Minibinder mutations against a YaeF/YiiX amidase

The target is a bacterial permuted papain-like amidase of the YaeF/YiiX (C92) family, or possibly one domain of it.

Target sequence: MKHKYIYLIFTKTGTWLSSLIYTFSQTKYVHASISFDNKFTKMYSFGRTNPENPFSGGFVEENLYEGVYRKFSKCECLIYQVRVTEDQYFSLQEQVENFKKEKDKYKYNFIGLFGVLLNMPIKRKNHYFCSQFVSELLMNSNIFNYEKVPELISSNELLAIENKEIIYEGFINQCYRVPGLKGMANVVMEF

Starting binder, the first parent sequence: SEAEAQAEEARDEVLLEAVRKYAVKYLKAKGFSDAQVGMFVSAFKFVYRMEILTNRAERKAKQ

The two are predicted to dock like this:
């Protein structure tokens, strides 16, 4: 049977919230996203939805080469290529499409992040933090099996996923320079 | 609905108090200093308030 690939993108920024999470959990990569291709111009997660209010968050489509990642030169990422079955791939796509259709009803679960730091599950209707969203999708598709419920799963725990290969780790602004990344059309292209 | 949104906010308030009480005990048991626990609790209260205010404002902006 043919297999497909999905991508998990783990990122680190120098934000105030990232520093808080690191202080209390020692988690380096505080954000997680899913992509269905190796271009990383459409990554799905939960994050900021209104540039005028950092507390206005929800379901987002992210671009690894834009927004905060372009604004701050010290952003780092870790990218996994994860081998999945065709059924698992399409299950993930269907779940993401359902979020897209109703994106306006979803909010970022800021309070839930504090629950992760305290090992206290805080599940709220239509509220997700990034790794909660990613882990729920992966678990619903039988790609990721873990001893915790999604509202207790940090980005660090997602690193335990099986059937993965690391295809990049380093500064985001240098990922075009890595030979062998199939989705990067021009490894010498710079911002 | 508005009734559902207000019920959620009331549950969040109860949860906030439970989280505050638990956090002090949990973090102290993990060996964090009084200053670190204070910072955590202050950050939690600030984030909670800002999230609630934002959610309320966004709810009013819908048709």
């Amino acid at each position: 049977m043919k297999h497909k690939y999905i991508y998990l993108i783990f990122t680190k920024t120098g934000t105030w919230l990232s520093s808080l999470i690191y202080t209390f959990s020692q988690t380096k990569y505080v954000h997680a996203s899913i992509s269905f291709d190796n271009k990383f111009t459409k990554m799905y997660s939960f994050g900021r939805t209104n540039p005028e209010n950092p507390f206005s968050g929800g379901f987002v489509e992210e671009n690894l080469y834009e927004g905060v990642y372009r604004k701050f030169s010290k952003c780092e990422c870790l990218i996994y290529q994860v081998r999945v079955t065709e059924d698992q791939y399409f299950s993930l796509q269907e779940q993401v499409e359902n979020f897209k259709k109703e994106k306006d009803k979803y909010k970022y679960n800021f309070i839930g992040l504090f629950g992760v730091l305290l090992n206290m599950p805080i599940k709220r209707k239509n509220h997700y933090f990034c790794s909660q969203f990613v882990s729920e999708l992966l678990m619903n598709s039988n790609i990721f099996n873990y001893e915790k419920v999604p509202e207790l799963i940090s980005s660090n725990e997602l690193l335990a996923i099986e059937n993965k290969e690391i295809i990049y780790e380093g500064f985001i602004n240098q990922c075009y320079r890595v030979p062998g990344l199939k989705g990067m059309a021009n490894v010498v292209m710079e911002f | 609905s508005e009734a559902e949104a207000q019920a959620e906010e009331a549950r969040d308030e109860v949860l906030l108090e439970a989280v505050r009480k638990y956090a002090v005990k949990y973090l102290k048991a993990k060996g964090f200093s009084d200053a670190q626990v204070g910072m955590f609790v202050s950050a939690f209260k600030f984030v909670y308030r800002m999230e609630i205010l934002t959610n309320r404002a966004e709810r009013k902006a819908k048709q």

All structures and binding effects described here are computed predictions, and none has been measured.

1. Q: Glu51, in the binder's second helix, forms a salt bridge with target Arg124 and meets Phe110 and Ile111 through packing and backbone hydrogen bonds. What does arginine in place of Glu51 do? A: It is predicted to be neutral, and the parent sequence stays. Arginine still touches Phe110 and bonds to the backbone of target Phe55, which may offset the lost interactions.

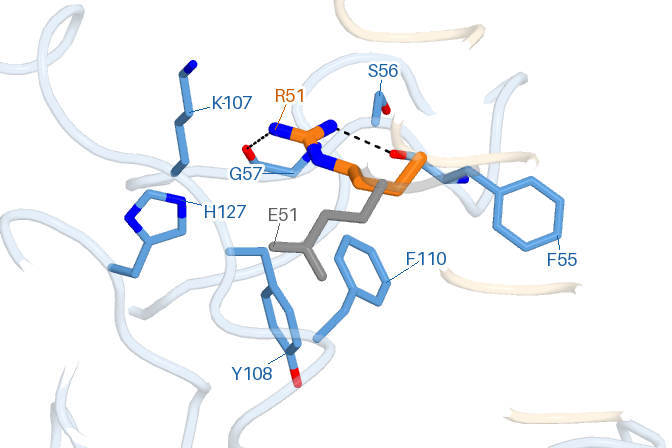
Arginine (orange) in place of binder Glu51 (gray), with target residues including Phe55 and Phe110 in blue. Only one of the repeated predictions is pictured each time, with dashes for its possible hydrogen bonds; a bond that most other predictions lack is treated as absent in the text.

2. Q: Binder Met50 rests against target Phe55. How does glutamate in place of Met50 fare? A: The mutant ranks about level with the parent sequence and is not kept. Glutamate also lies against Phe55, so its short hydrocarbon stretch may be enough here.

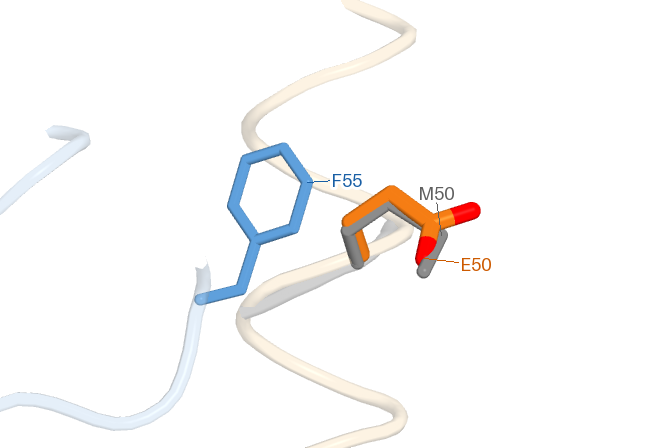
Glutamate in place of binder Met50, beside target Phe55.

3. Q: Binder Tyr26, in the first helix, contacts target Leu118, while binder Glu58 hydrogen-bonds to target Ser56 and pairs with Lys107. What follows from glutamate in place of Tyr26 and serine in place of Glu58? A: A large predicted loss. Glu26 only grazes Leu118, and Ser58 has no lasting contact. Lost hydrophobic cover and lost polar bonds probably both contribute.

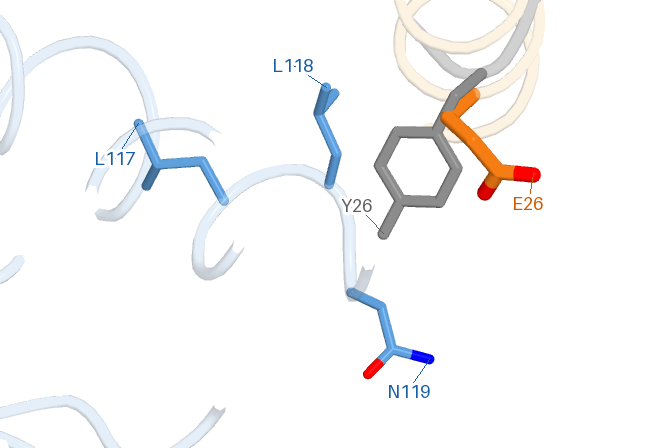
Glutamate in place of binder Tyr26, near target Leu117, Leu118 and Asn119.

4. Q: Phe32, in the binder's loop, touches target Phe24, and binder Met50 touches target Phe55. What about methionine in place of Phe32 with tryptophan in place of Met50? A: Computed binding goes down. Both contacts survive, but binder Glu51 and Thr54 lose hydrogen bonds to target Ile111 and Asn53, respectively. The bulky tryptophan may disturb its neighbours, though either mutation could be responsible.

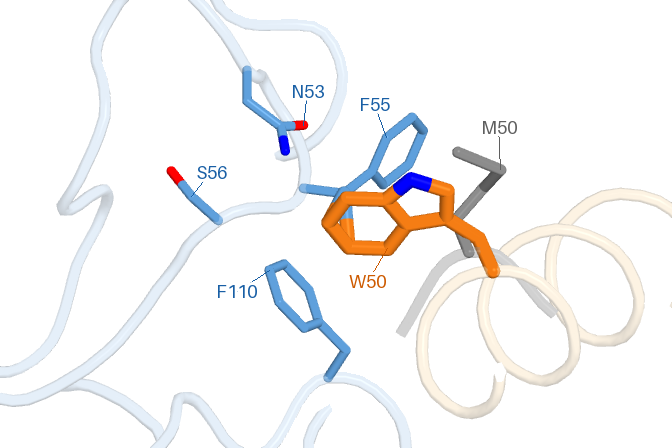
Tryptophan in place of binder Met50, near target Asn53, Phe55 and Phe110.

5. Q: In the binder's first helix, Val19 meets target Met120, and Arg20 has no stable target partner. How does methionine in place of Val19, with serine in place of Arg20, rank? A: It ranks higher and becomes the parent sequence. Met19 still meets Met120, and Ser20 makes no lasting contact. A longer, flexible side chain may fit this hydrophobic spot better, but the contacts do not explain the gain.

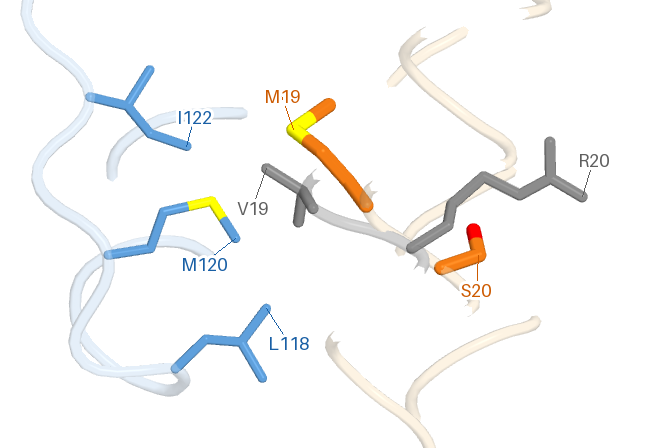
Methionine and serine in place of binder Val19 and Arg20, near target Leu118, Met120 and Ile122.

6. Q: Binder Glu58 engages target Ser56 and Lys107. Binder Lys62 bonds to the backbone of target Asp104 but sits near the like charge of Lys107. What do leucine in place of Glu58 and glutamate in place of Lys62 do? A: The pair is predicted to be deleterious. Leu58 scarcely reaches Lys107, and Glu62 finds no partner. The lost polar bonds apparently outweigh any relief of repulsion.

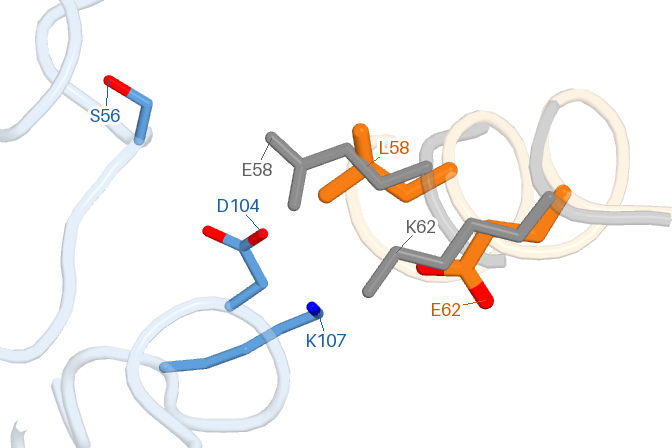
Leucine and glutamate in place of binder Glu58 and Lys62, near target Ser56, Asp104 and Lys107.

7. Q: Binder Met19 contacts target Met120, while binder Thr54 hydrogen-bonds to target Asn53 and nestles against Phe55 and Ser56. What happens with valine in place of Met19 and alanine in place of Thr54? A: Computed binding goes down sharply. Val19 retains Met120, but Ala54 loses hold of the target loop, and binder Glu58 loses its bond to Ser56. Threonine's missing hydroxyl and methyl groups likely matter, although valine may share the cost.

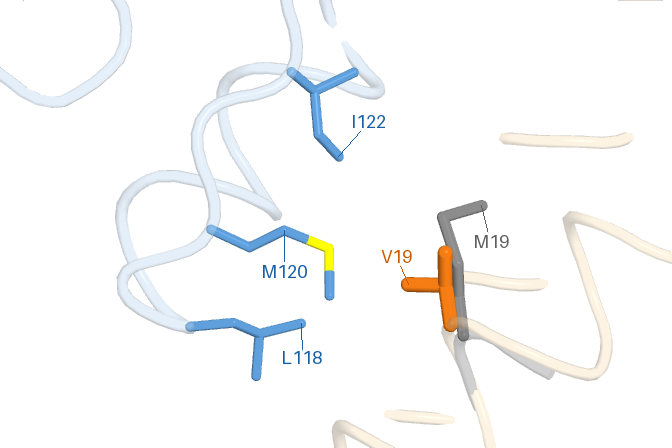
Valine in place of binder Met19, near target Leu118, Met120 and Ile122.

8. Q: Binder Met50 and Thr54 both touch target Phe55, and Thr54 also engages Asn53 and Ser56. How do valine in place of Met50 and glutamine in place of Thr54 fare? A: This mutant ranks lower. Val50 keeps Phe55, but Gln54 only brushes Asn53 and Phe55. Though polar, glutamine may be too long to fit as threonine does; its effect is not isolated.

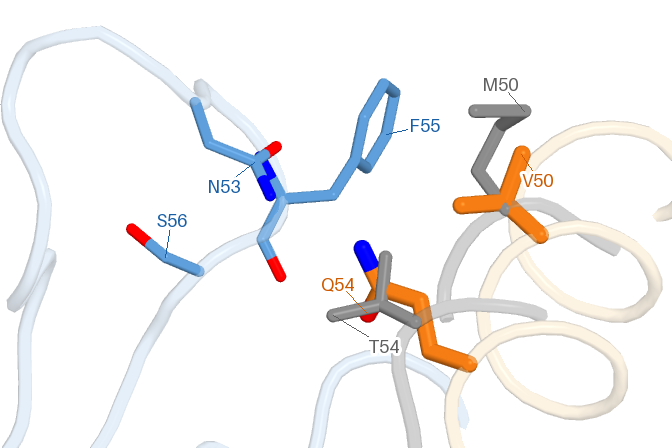
Valine and glutamine in place of binder Met50 and Thr54, near target Asn53, Phe55 and Ser56.

9. Q: Binder Phe40 sits among target Phe24, Phe114, Leu117 and Leu118, and binder Thr54 holds the target's Asn53 loop. What comes of tyrosine in place of Phe40 and asparagine in place of Thr54? A: The predicted loss is large. Tyr40 keeps those neighbours, adds target Ile21 and bonds to the Phe114 backbone, whereas Asn54 has no steady partner. Releasing the loop, burying a hydroxyl among hydrophobic residues, or both could explain the result.

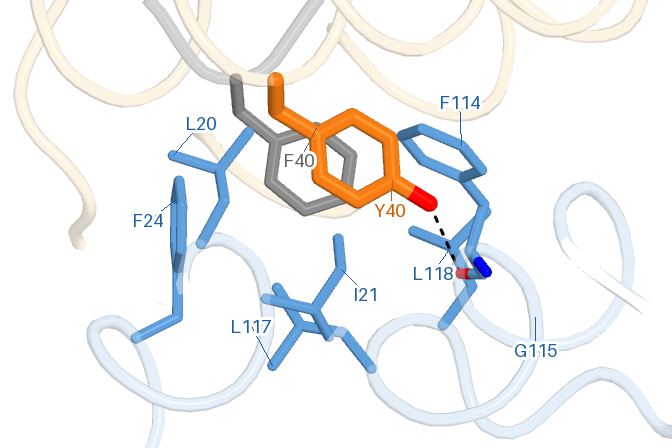
Tyrosine in place of binder Phe40, among target Ile21, Phe24, Phe114, Leu117 and Leu118.

10. Q: Binder Tyr22 touches target Met120 and bonds to the Leu118 backbone, and binder Phe44 touches target Phe114. What do leucine in place of Tyr22 and valine in place of Phe44 do? A: Computed binding hardly moves, and the parent sequence stays. The hydrogen bond goes, but Leu22 still meets Met120 and Val44 still meets Phe114. Smaller hydrophobic residues seem adequate, perhaps helped by new contacts from binder Met19 to target Ile111 and Phe114.

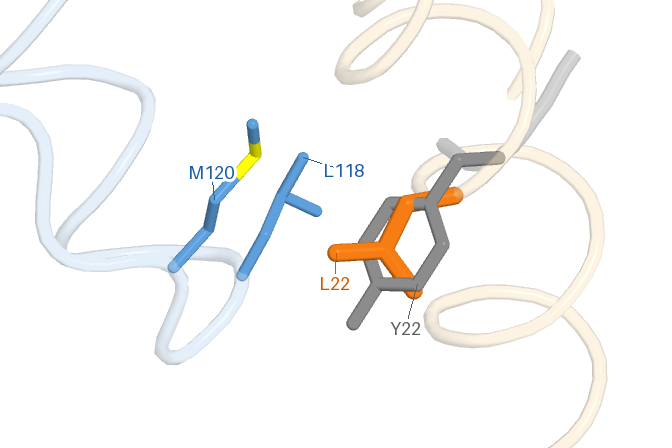
Leucine in place of binder Tyr22, near target Leu118 and Met120.

11. Q: Binder Glu58 makes a hydrogen bond to target Ser56 and a salt bridge with Lys107. What is the effect of alanine in place of Glu58 alone? A: It is predicted to be deleterious. Alanine makes neither interaction, and binder Thr54 loses its bond to target Asn53. This single mutation suggests that the carboxylate secures this end of the helix, consistent with mutants 3 and 6.

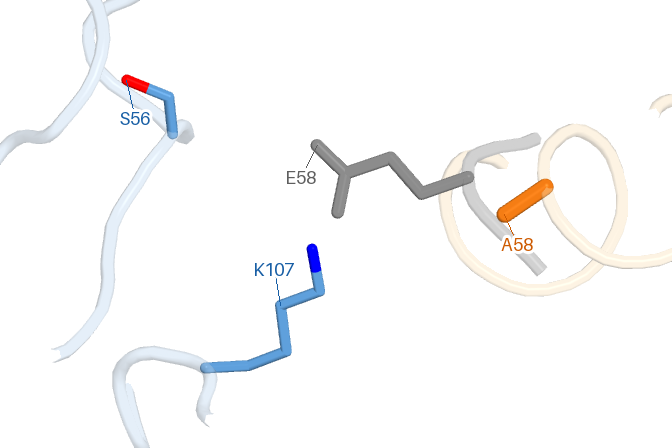
Alanine in place of binder Glu58, near target Ser56 and Lys107.

12. Q: Binder Met19 lies against target Met120, and binder Phe44 against target Phe114. Where does valine in place of Met19, with tyrosine in place of Phe44, rank? A: Lower than the parent sequence. Both contacts persist, though binder Tyr22 loses its bond to target Leu118. The shorter valine or a hydroxyl in hydrophobic surroundings may be unfavourable; the contacts cannot settle which.

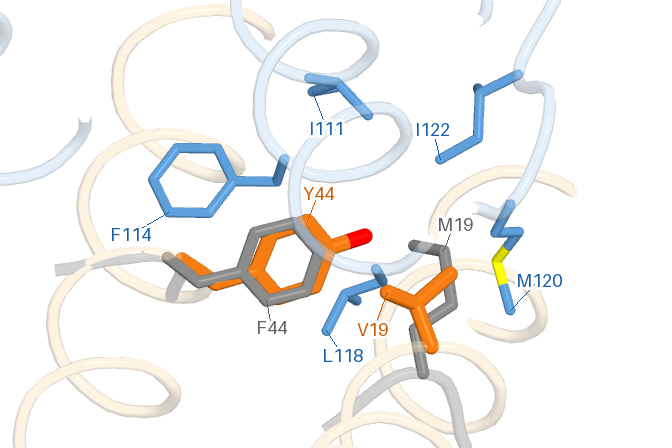
Valine and tyrosine in place of binder Met19 and Phe44, near target Ile111, Phe114 and Met120.

13. Q: Binder Glu51 engages target Phe110, Ile111 and Arg124, and binder Asn55 hydrogen-bonds to target His127. What about isoleucine in place of Glu51 and serine in place of Asn55? A: The pair is predicted to be neutral and is not kept. Ile51 retains only Phe110, and Ser55 has no regular partner. Compensation may come from the binder's first helix, where Asp12 pairs with Arg124 and joins Leu15 against Ile111.

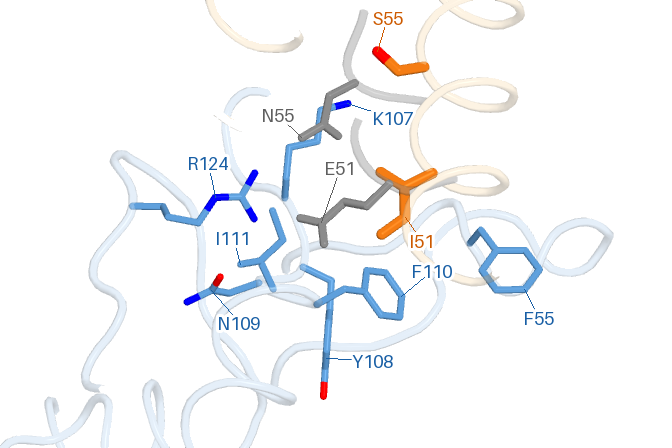
Isoleucine and serine in place of binder Glu51 and Asn55, near target Phe110, Ile111 and Arg124.

14. Q: Binder Tyr48 leans on target Ile111, which binder Ile52 only skims. What follows from serine in place of Tyr48 and valine in place of Ile52? A: A predicted gain, and both mutations enter the parent sequence. Ser48 still touches Ile111, while Val52 makes no steady contact. Binder Asp12 and Leu15 now reach Ile111, and Asp12 pairs with target Arg124, so the smaller side chains may let the first helix settle closer.

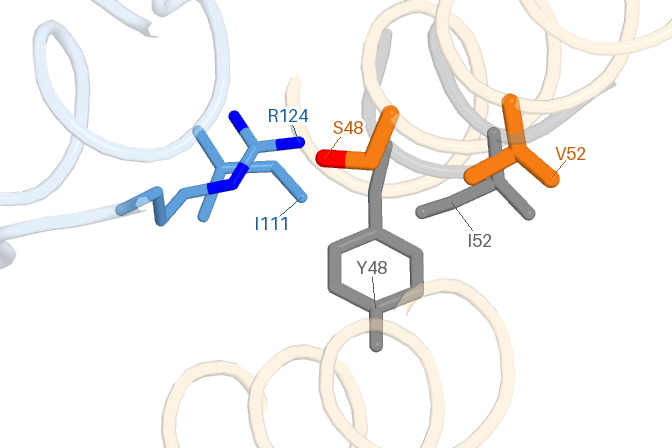
Serine and valine in place of binder Tyr48 and Ile52, near target Ile111 and Arg124.

15. Q: Binder Ala43 contacts target Leu20, and binder Glu51 meets target Phe110, Arg124 and the Ile111 backbone. How do leucine in place of Ala43 and tryptophan in place of Glu51 fare? A: Computed binding goes down. Leu43 makes only glancing contact with target Trp16, Leu20 and Phe114. Trp51 lies against target Lys107, Phe110 and His127 without glutamate's polar bonds. Since other replacements of Glu51 are tolerated, excess bulk at either site is a likelier cause than lost charge.

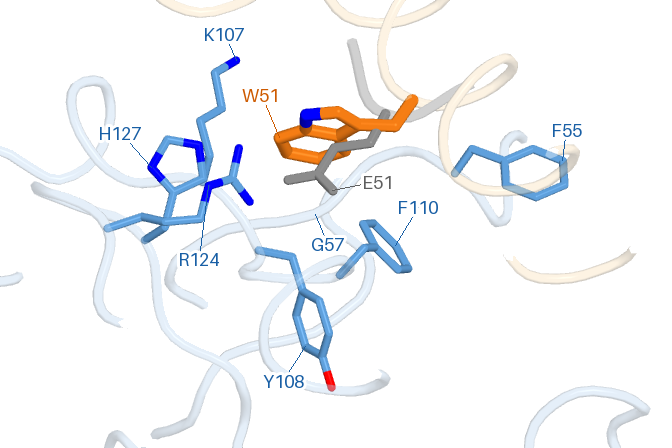
Tryptophan in place of binder Glu51, near target Lys107, Phe110, Arg124 and His127.

16. Q: Binder Leu16, in the first helix, has no consistent target contact. What does valine in place of Leu16 do? A: Computed binding goes up, and the mutation is kept. Val16 rests on target Ile111, while binder Ser48 and Glu51 lose their contacts with that residue. Valine's compact, branched shape may suit this hydrophobic surface better.

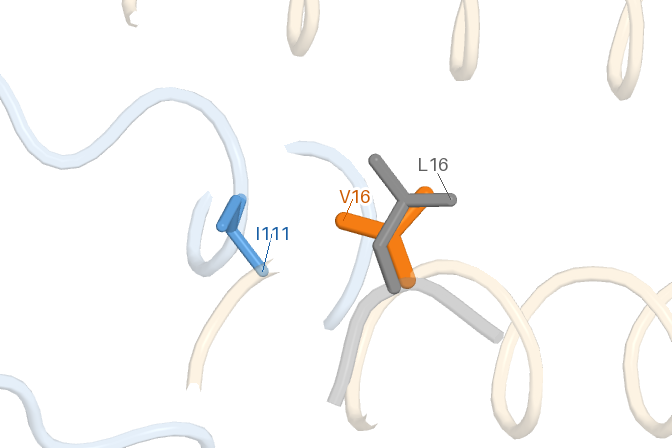
Valine in place of binder Leu16, beside target Ile111.

Mutant 16 is the best overall. It carries Val16, Met19, Ser20, Ser48 and Val52, ranks far higher than the starting binder and has a confidently predicted interface.

Final sequence: SEAEAQAEEARDEVLVEAMSKYAVKYLKAKGFSDAQVGMFVSAFKFVSRMEVLTNRAERKAKQ

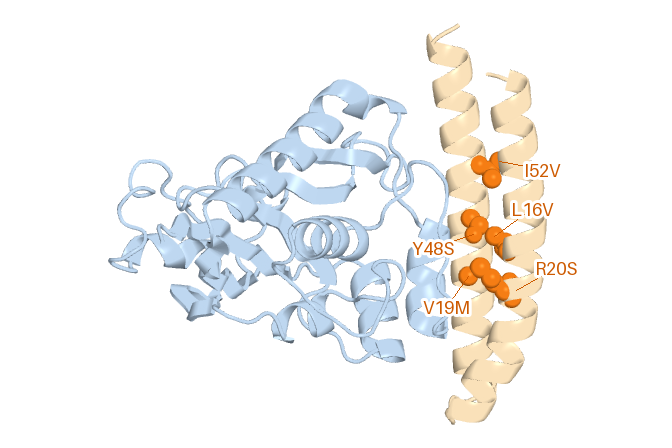
The final complex, with the target pale blue, the binder pale orange and side chains that differ from the start as orange spheres.

The predictions favor a broad hydrophobic face with a few polar anchors. On the binder's second helix, Phe40, Ala43, Phe44 and Val47 cover the target patch around Trp16, Leu20, Phe24 and Phe114. On the first, Tyr26 and Leu27 cover target Leu118, Leu15, Val16 and Met19 gather on target Ile111, and Asp12 pairs with target Arg124. Methionine at binder position 19 is favored together with serine at 20, as are smaller residues at 48 and 52 as a pair. The main polar anchors appear to be threonine at 54, facing target Asn53, and glutamate at 58, facing target Ser56 and Lys107.

Binder positions 22 and 44 tolerate smaller hydrophobic residues, and 50 and 51 each tolerate a change of charge. The predictions argue against removing Glu58. On the less certain evidence of paired mutations, they also disfavor replacing Thr54, placing an acid at 26, adding hydroxyls to the rings at 40 or 44, and introducing leucine at 43 or tryptophan at 50 or 51.